Reading mutations in a nanobody designed against a DUF86 protein

The target, a DUF86 domain-containing protein from Micrococcales: MRLESAKLLWDASEAAKAVRTFTEDVTRDQFFADLLLRSAVERQLEVLGEALVRLRRDDLETAGRIPDLRKIIGMRNVIAHEYGDIDYETVWVVVTKYIGPLIADLDRLLAEADSPTDPIKLGSP

The starting binder, a nanobody: QVQLVESGGGSVQPGGSLRLSCVVSGYIDIVDAAGWFRQVPGKGLEWVSGIVLVFDITYYADSVKGRFTISQDNAKNTVYLQMNSLKPEDTAMYYCAAGPSLSGSEEEENYWGKGTQVTVSS

A model of the two together, with the target as the first chain:
């Protein structure tokens, strides 16, 4: 795995973990009522989506090993545009359904990048 | 490379309808969003409508809401713009755009068709 790809995976993992932390024990009603929380989640989903778009552009093989890649990248377009209101129902689905499995996928890929035969040094996830 | 081919333009009277098609081919794995833009000669591009393909979520400029509908046929790799209740001010060259970004971010390269002319006049 290339150093640049491992860095992008790490950036994606940190952003996804932040989303999980921000939404831990948060109900749907609390999420929809809390502008500060939604703003924080949106920012991390943008960071996450940007990292994964760059990974797909620069390392298609590694990106292809992320099962729900297109949904996460698609979420970036839901929140990072200027053409109307954000669809917070879709944001909530991504947060509750796709973030957890994504973190597991990213952690597995990062663990492989830290192997002795491919000595890319990353911070612990 | 991603290639986009628009079709379905033409001349119509006010109140009429047209359906534009945009066929997307090539390396479609990087196409997460698509949209329609229009340009009147001597003016800048105006965003008309966009779609986030994986979620089938659609967006419209205020000037076309309720009159235009963007849609997709995933089996044909085609994006459509159904234009109803057409007005003279809808006269423009219509361009399909597709790529990683709905807005055509400077950090990412979206692809563009050559355009199809829509003319609304009596």
């Amino acid at each position: 795995m290339r150093l640049e790809s491992a860095k992008l995976l790490w950036d994606a993992s940190e952003a996804a973990k932040a989303v999980r932390t921000f939404t831990e024990d948060v109900t749907r009603d609390q999420f929809f009522a809390d502008l500060l929380l939604r703003s924080a989640v949106e920012r991390q989903l943008e960071v996450l989506g940007e990292a994964l778009v760059r990974l797909r552009r620069d390392d298609l093989e590694t990106a292809g090993r992320i099962p729900d890649l297109r949904k996460i990248i698609g979420m970036r377009n839901v929140i990072a545009h200027e053409y109307g209101d954000i669809d917070y129902e879709t944001v909530w689905v991504v947060v509750t359904k796709y973030i957890g499995p994504l973190i597991a996928d990213l952690d597995r890929l990062l663990a492989e990048a830290d192997s002795p035969t491919d000595p890319i040094k990353l911070g612990s996830p | 490379q991603v290639q986009l081919v628009e079709s379905g333009g033409g001349s119509v009277q006010p109140g009429g309808s047209l359906r534009l098609s945009c066929v997307v081919s090539g390396y479609i794995d990087i196409v997460d969003a698509a949209g329609w833009f229009r340009q009147v000669p001597g003016k800048g591009l105006e965003w008309v409508s966009g779609i986030v393909l994986v979620f089938d979520i659609t967006y419209y400029a205020d000037s076309v809401k309720g009159r235009f509908t963007i849609s997709q046929d995933n089996a044909k790799n085609t994006v459509y713009l159904q234009m109803n209740s057409l007005k003279p001010e809808d006269t423009a060259m219509y361009y399909c755009a597709a790529g990683p970004s709905l807005s055509g971010s400077e950090e990412e390269e979206n692809y563009w068709g050559k355009g199809t002319q829509v003319t609304v006049s009596s």

The site consists of target helices and an adjoining loop. The binder's CDR1 faces the basic target residues R56 and R70. CDR2 lies against a largely nonpolar patch around target G74, M75 and V78, while CDR3 reaches target N77 and Y83. Numbering is sequential along each chain, not by an antibody scheme.

All structures and binding effects here come from prediction, not measurement. Each mutant is made from the running best, initially the starting binder, and mutations always refer to the binder.

Binder F55, in CDR2, nestles among target K71, G74, M75, V78, T90 and V94. Does F55V compromise binding?

Prediction: Yes, severely, and F55 stays. The mutant cannot be placed reliably on the target. Valine is probably too short to fill the space the ring occupies.

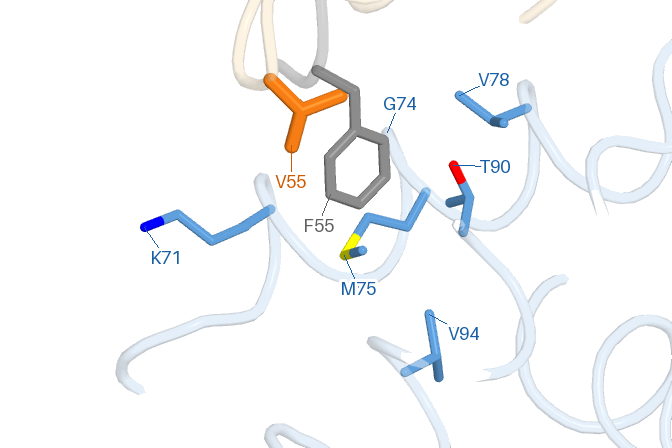
F55V beside target K71, M75 and V78, with the old side chain gray, the new one orange and target residues blue. Here and below, any dashes link polar atoms that lie close in one sampled model; a bond that most other predictions lack is treated as absent in the text.

The same phenylalanine still spans the patch from target K71 to V94. Can F55Y be regarded as beneficial for engaging the target?

Prediction: Yes, it is beneficial, and this mutant becomes the running best. Tyrosine keeps the ring's contacts and adds a hydrogen bond to the backbone of target K71. That bond plausibly outweighs losses elsewhere, including the salt bridge from binder D32 to target R70.

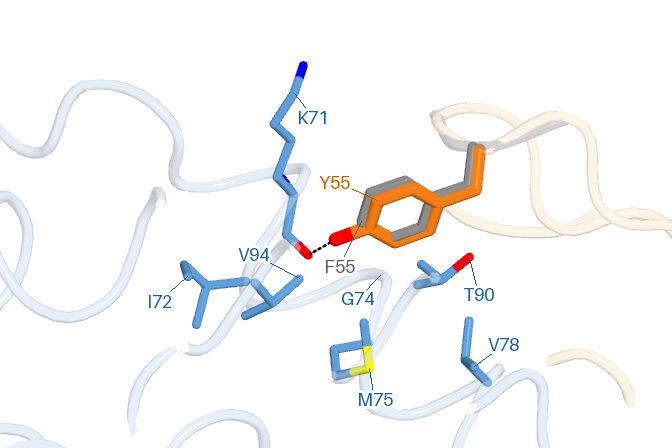
F55Y among target K71, G74, M75 and V78.

Binder I30, in CDR1, rests against target R56. Does I30L leave binding better or worse than in the running best?

Prediction: Neither; binding looks about equal, so I30 stays. Leucine also meets target R56, as one might expect of a similarly sized hydrocarbon. Binder S103 gains hydrogen bonds and binder Y27 leaves target L60, with no clear net effect.

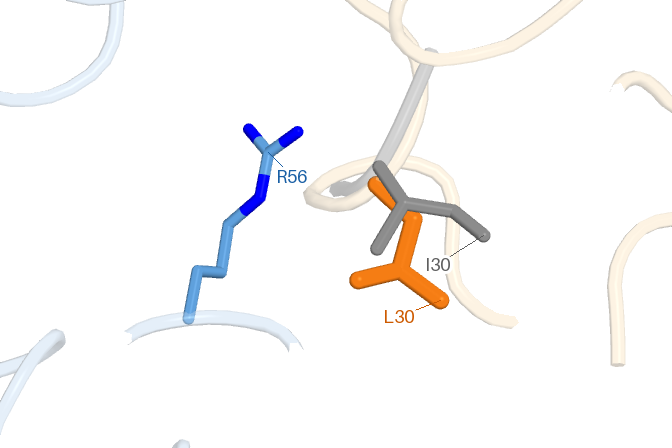
I30L beside target R56.

Binder Y55 hydrogen-bonds to target K71, while binder L102, in CDR3, touches target N77 and bonds to it through its own backbone. Is binding better after Y55F with L102P, or not?

Prediction: No, it is far worse, and both are dropped. Phenylalanine keeps the packing without the hydrogen bond, and proline makes no lasting contact. Y55F undoes an earlier gain, and proline, lacking a backbone NH to donate, probably adds to the cost.

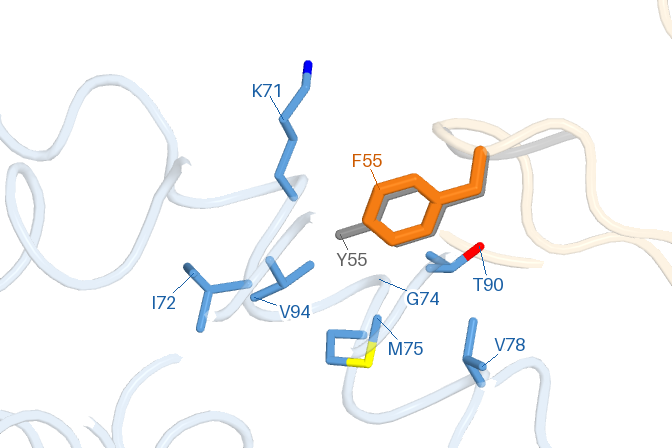
Y55F among target K71, G74, M75 and V78.

Near binder Y55 and its bond to target K71, binder I57 leans on target D87 and T90. How would you characterise the effect of Y55F with I57T?

Prediction: Very unfavourable, so neither is kept. The bond to target K71 disappears, and threonine hydrogen-bonds to target D87 but leaves T90. The new polar contact apparently cannot repay the combined losses.

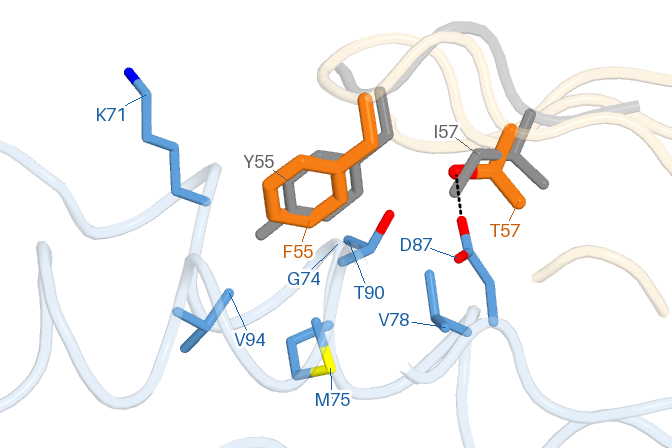
Y55F and I57T with target K71, V78, D87 and T90.

Binder L102 still meets target N77 with both packing and a backbone hydrogen bond. Does L102V compromise binding?

Prediction: Yes, binding is compromised, and leucine stays. Valine touches target Y83 but gives up both interactions with N77. Its branching close to the backbone may shift this stretch of CDR3.

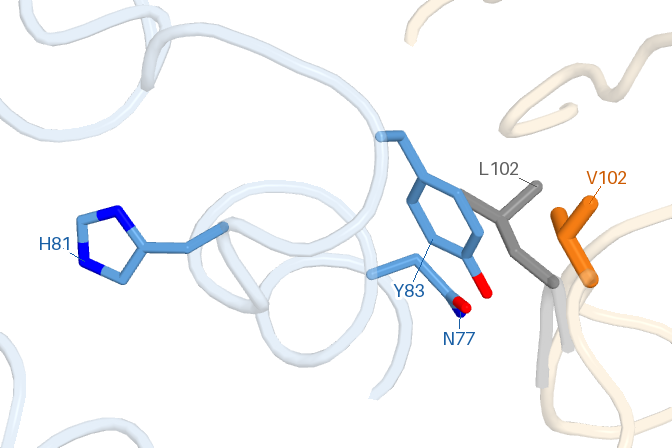
L102V near target N77, H81 and Y83.

Binder P100, also in CDR3, makes a backbone hydrogen bond to target N77. Can P100V be considered beneficial?

Prediction: Yes, and it joins Y55 in the running best. Valine preserves the bond and reaches target V53. The added nonpolar contact is a likely reason for the gain, which comes even though binder D29 loses its backbone bond to target R56.

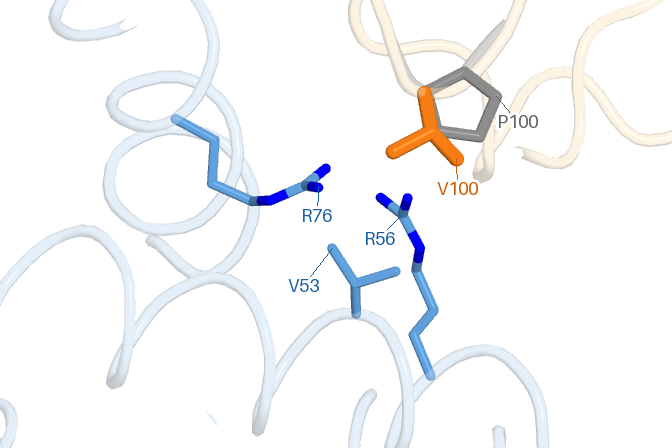
P100V near target V53, R56 and R76.

Binder I57 now sits against target V78, D87 and T90. Does I57Q leave binding better or worse?

Prediction: Much worse, so isoleucine remains. Glutamine touches only target D87. Like threonine earlier, it loses target T90, suggesting that this position needs nonpolar packing more than a polar partner for the aspartate.

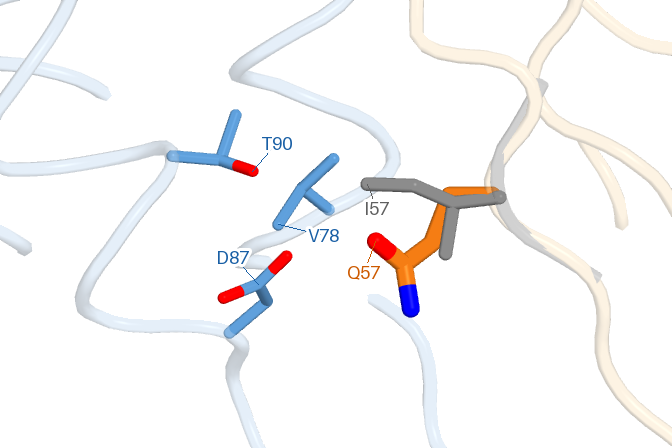
I57Q beside target V78, D87 and T90.

Binder D32, in CDR1, forms a salt bridge with target R56. Is binding better after D32R, or not?

Prediction: No, it is far worse, and D32 stays. No dependable bound arrangement emerges, so new contacts cannot be read. Swapping an acid for a long, positive side chain near target R56 and R70 probably turns attraction into repulsion.

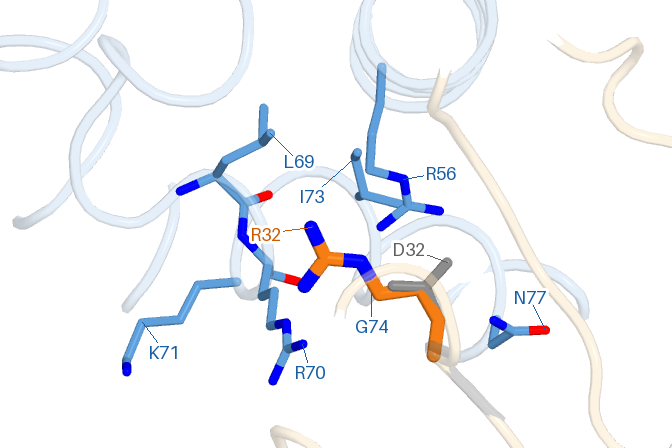
D32R laid onto the earlier design's pose, near target R56, R70 and I73.

Binder Y55 fills its patch and bonds to target K71, while binder V100 touches target V53 and bonds to N77. What is the effect of Y55L with V100P?

Prediction: Unfavourable: binding suffers greatly, and both are discarded. Leucine retains target K71, G74 and M75 but loses V78, T90, V94 and the hydrogen bond. Proline keeps the bond to target N77 but misses V53. Beyond reversing the gain at position 100, the pair likely pays for removing the aromatic ring.

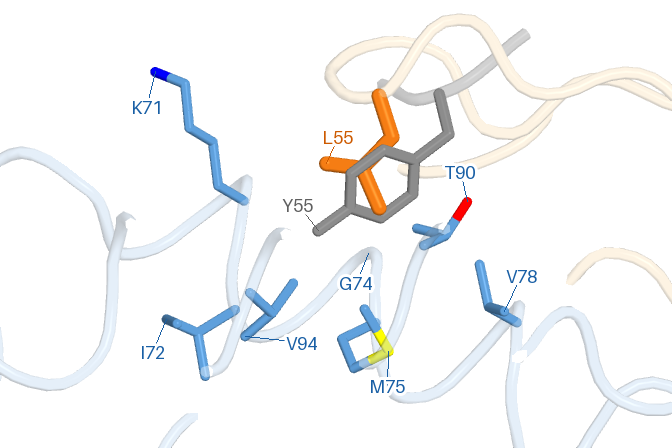
Y55L with target K71, M75, V78, T90 and V94.

Binder L102 now lies against target N77 and Y83, still bonding to N77 through its backbone. Does L102N compromise binding?

Prediction: Yes, badly, and L102 is retained. Asparagine only grazes target N77, without the hydrogen bond or the Y83 contact. It is close to leucine in size, so its polarity may be what unseats the loop.

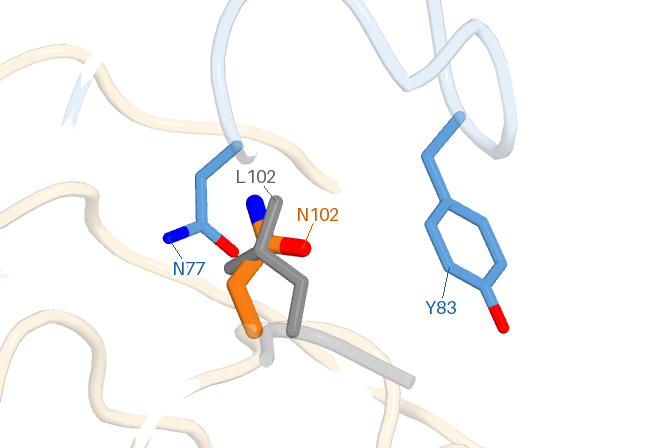
L102N beside target N77 and Y83.

Binder I30 contacts target R56, whereas binder E106, in CDR3, has no consistent target partner. Can I30G with E106P be regarded as beneficial?

Prediction: Yes, and both enter the running best. Glycine scarcely reaches target R56, and proline has no regular partner either. Binder E109 gains a salt bridge to target R57 as binder E108 loses one to target R76. These contacts do not clearly explain the gain. Loop shape may matter, but neither mutation can be credited alone.

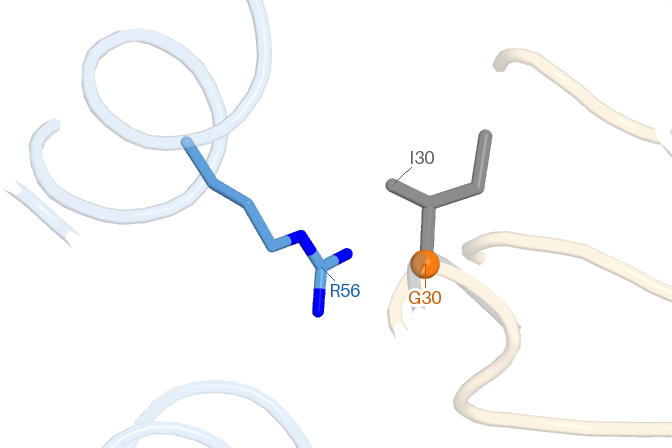
I30G beside target R56.

Binder G30 just brushes target R56, and binder L102 holds target N77 and Y83. Does G30Y with L102Y leave binding better or worse than in the running best?

Prediction: Far worse, and neither is carried forward. Binder Y30 lies against target R56 and L60. Binder Y102 touches target N77 and Y83, but the backbone bond to N77 goes, as does that from binder S103 to target Y83. The larger ring may displace CDR3, although G30Y could share the blame.

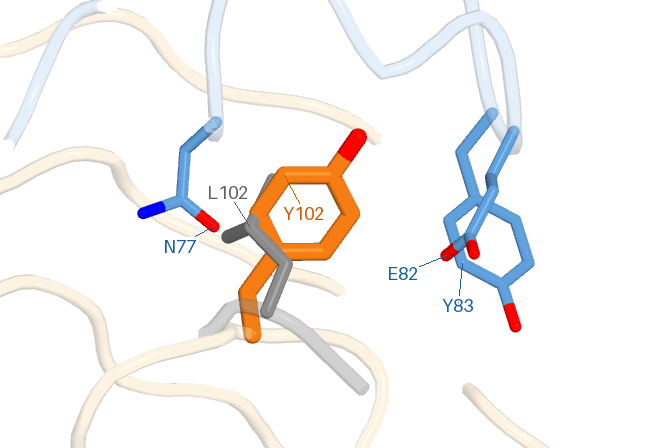
L102Y near target N77, E82 and Y83.

Binder Y27, in CDR1, touches target L60, and binder S103 makes a backbone hydrogen bond to target Y83. Is binding better after Y27H with S103Q, or not?

Prediction: No, it is worse, and the running best stands. Glutamine both touches and hydrogen-bonds to target Y83, but histidine loses target L60, and the bridge from binder E109 to target R57 breaks. Those losses may explain the decline, though the two mutations cannot be separated.

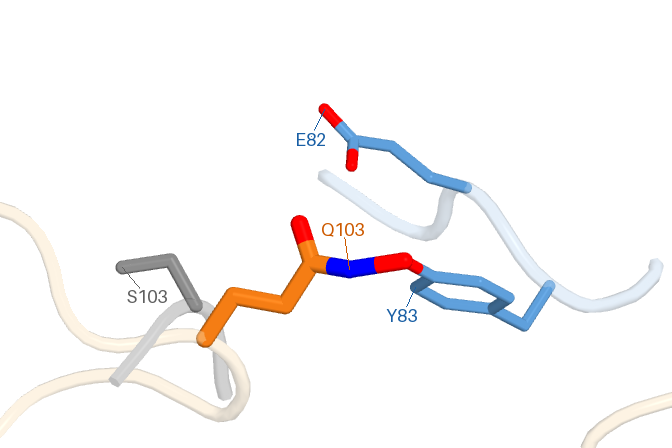
S103Q beside target E82 and Y83.

Binder V100 still contacts target V53 and bonds to N77. How would you characterise V100P on its own?

Prediction: Unfavourable: binding suffers, so valine stays. Proline keeps the backbone bond but loses target V53, and binder L102 and S103 let go of target Y83. Binder E108 regains target R76 but approaches the like-charged E50. This supports the inference that valine's packing helps seat CDR3.

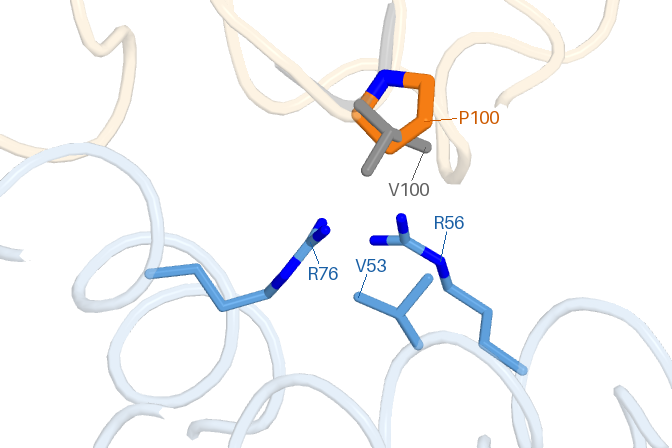
V100P near target V53, R56 and R76.

Binder G30 makes only glancing contact with target R56. Does G30K compromise binding?

Prediction: No, binding is about the same, and without a gain glycine stays. Lysine lies along target R56, while binder Y27 loses target L60 and binder E109 loses its bridge to target R57. The changes may roughly cancel.

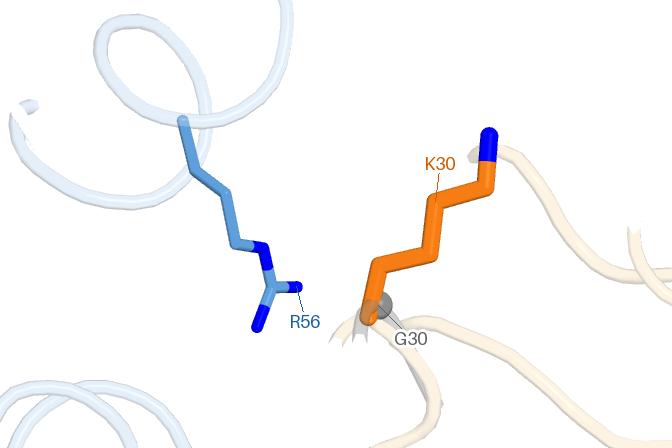
G30K beside target R56.

The best design overall carries I30G, F55Y, P100V and E106P, and is predicted to bind far better than the start, with a confidently modelled interface.

Its sequence: QVQLVESGGGSVQPGGSLRLSCVVSGYIDGVDAAGWFRQVPGKGLEWVSGIVLVYDITYYADSVKGRFTISQDNAKNTVYLQMNSLKPEDTAMYYCAAGVSLSGSPEEENYWGKGTQVTVSS

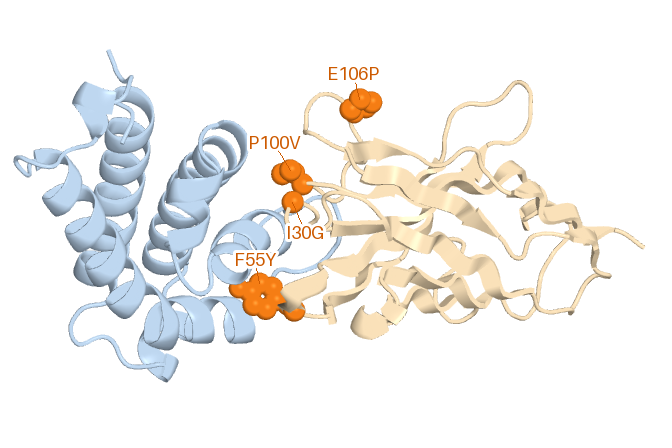
The whole final complex, with the target pale blue, the binder pale orange and side chains that differ from the start as orange spheres.

For this target, the predictions favour an aromatic ring at binder position 55, preferably tyrosine, which covers the patch around target M75 and bonds to the backbone of K71. Beside it, they favour nonpolar isoleucine at 57. In CDR3 they prefer valine at 100, against target V53, and leucine at 102, the only residue tried there that keeps the backbone bond to target N77. The preferred design also pairs binder D32 and E109 with target R56 and R57, and rests binder Y27 on target L60, though E109 is untested and Y27 is never changed alone. Binder position 30 looks fairly tolerant, and the benefit of glycine there is seen only together with proline at 106.

The predictions argue against smaller aliphatic residues at binder position 55, polar replacements at 57, arginine at 32, proline at 100, and any change at 102 that sacrifices the hydrogen bond to target N77.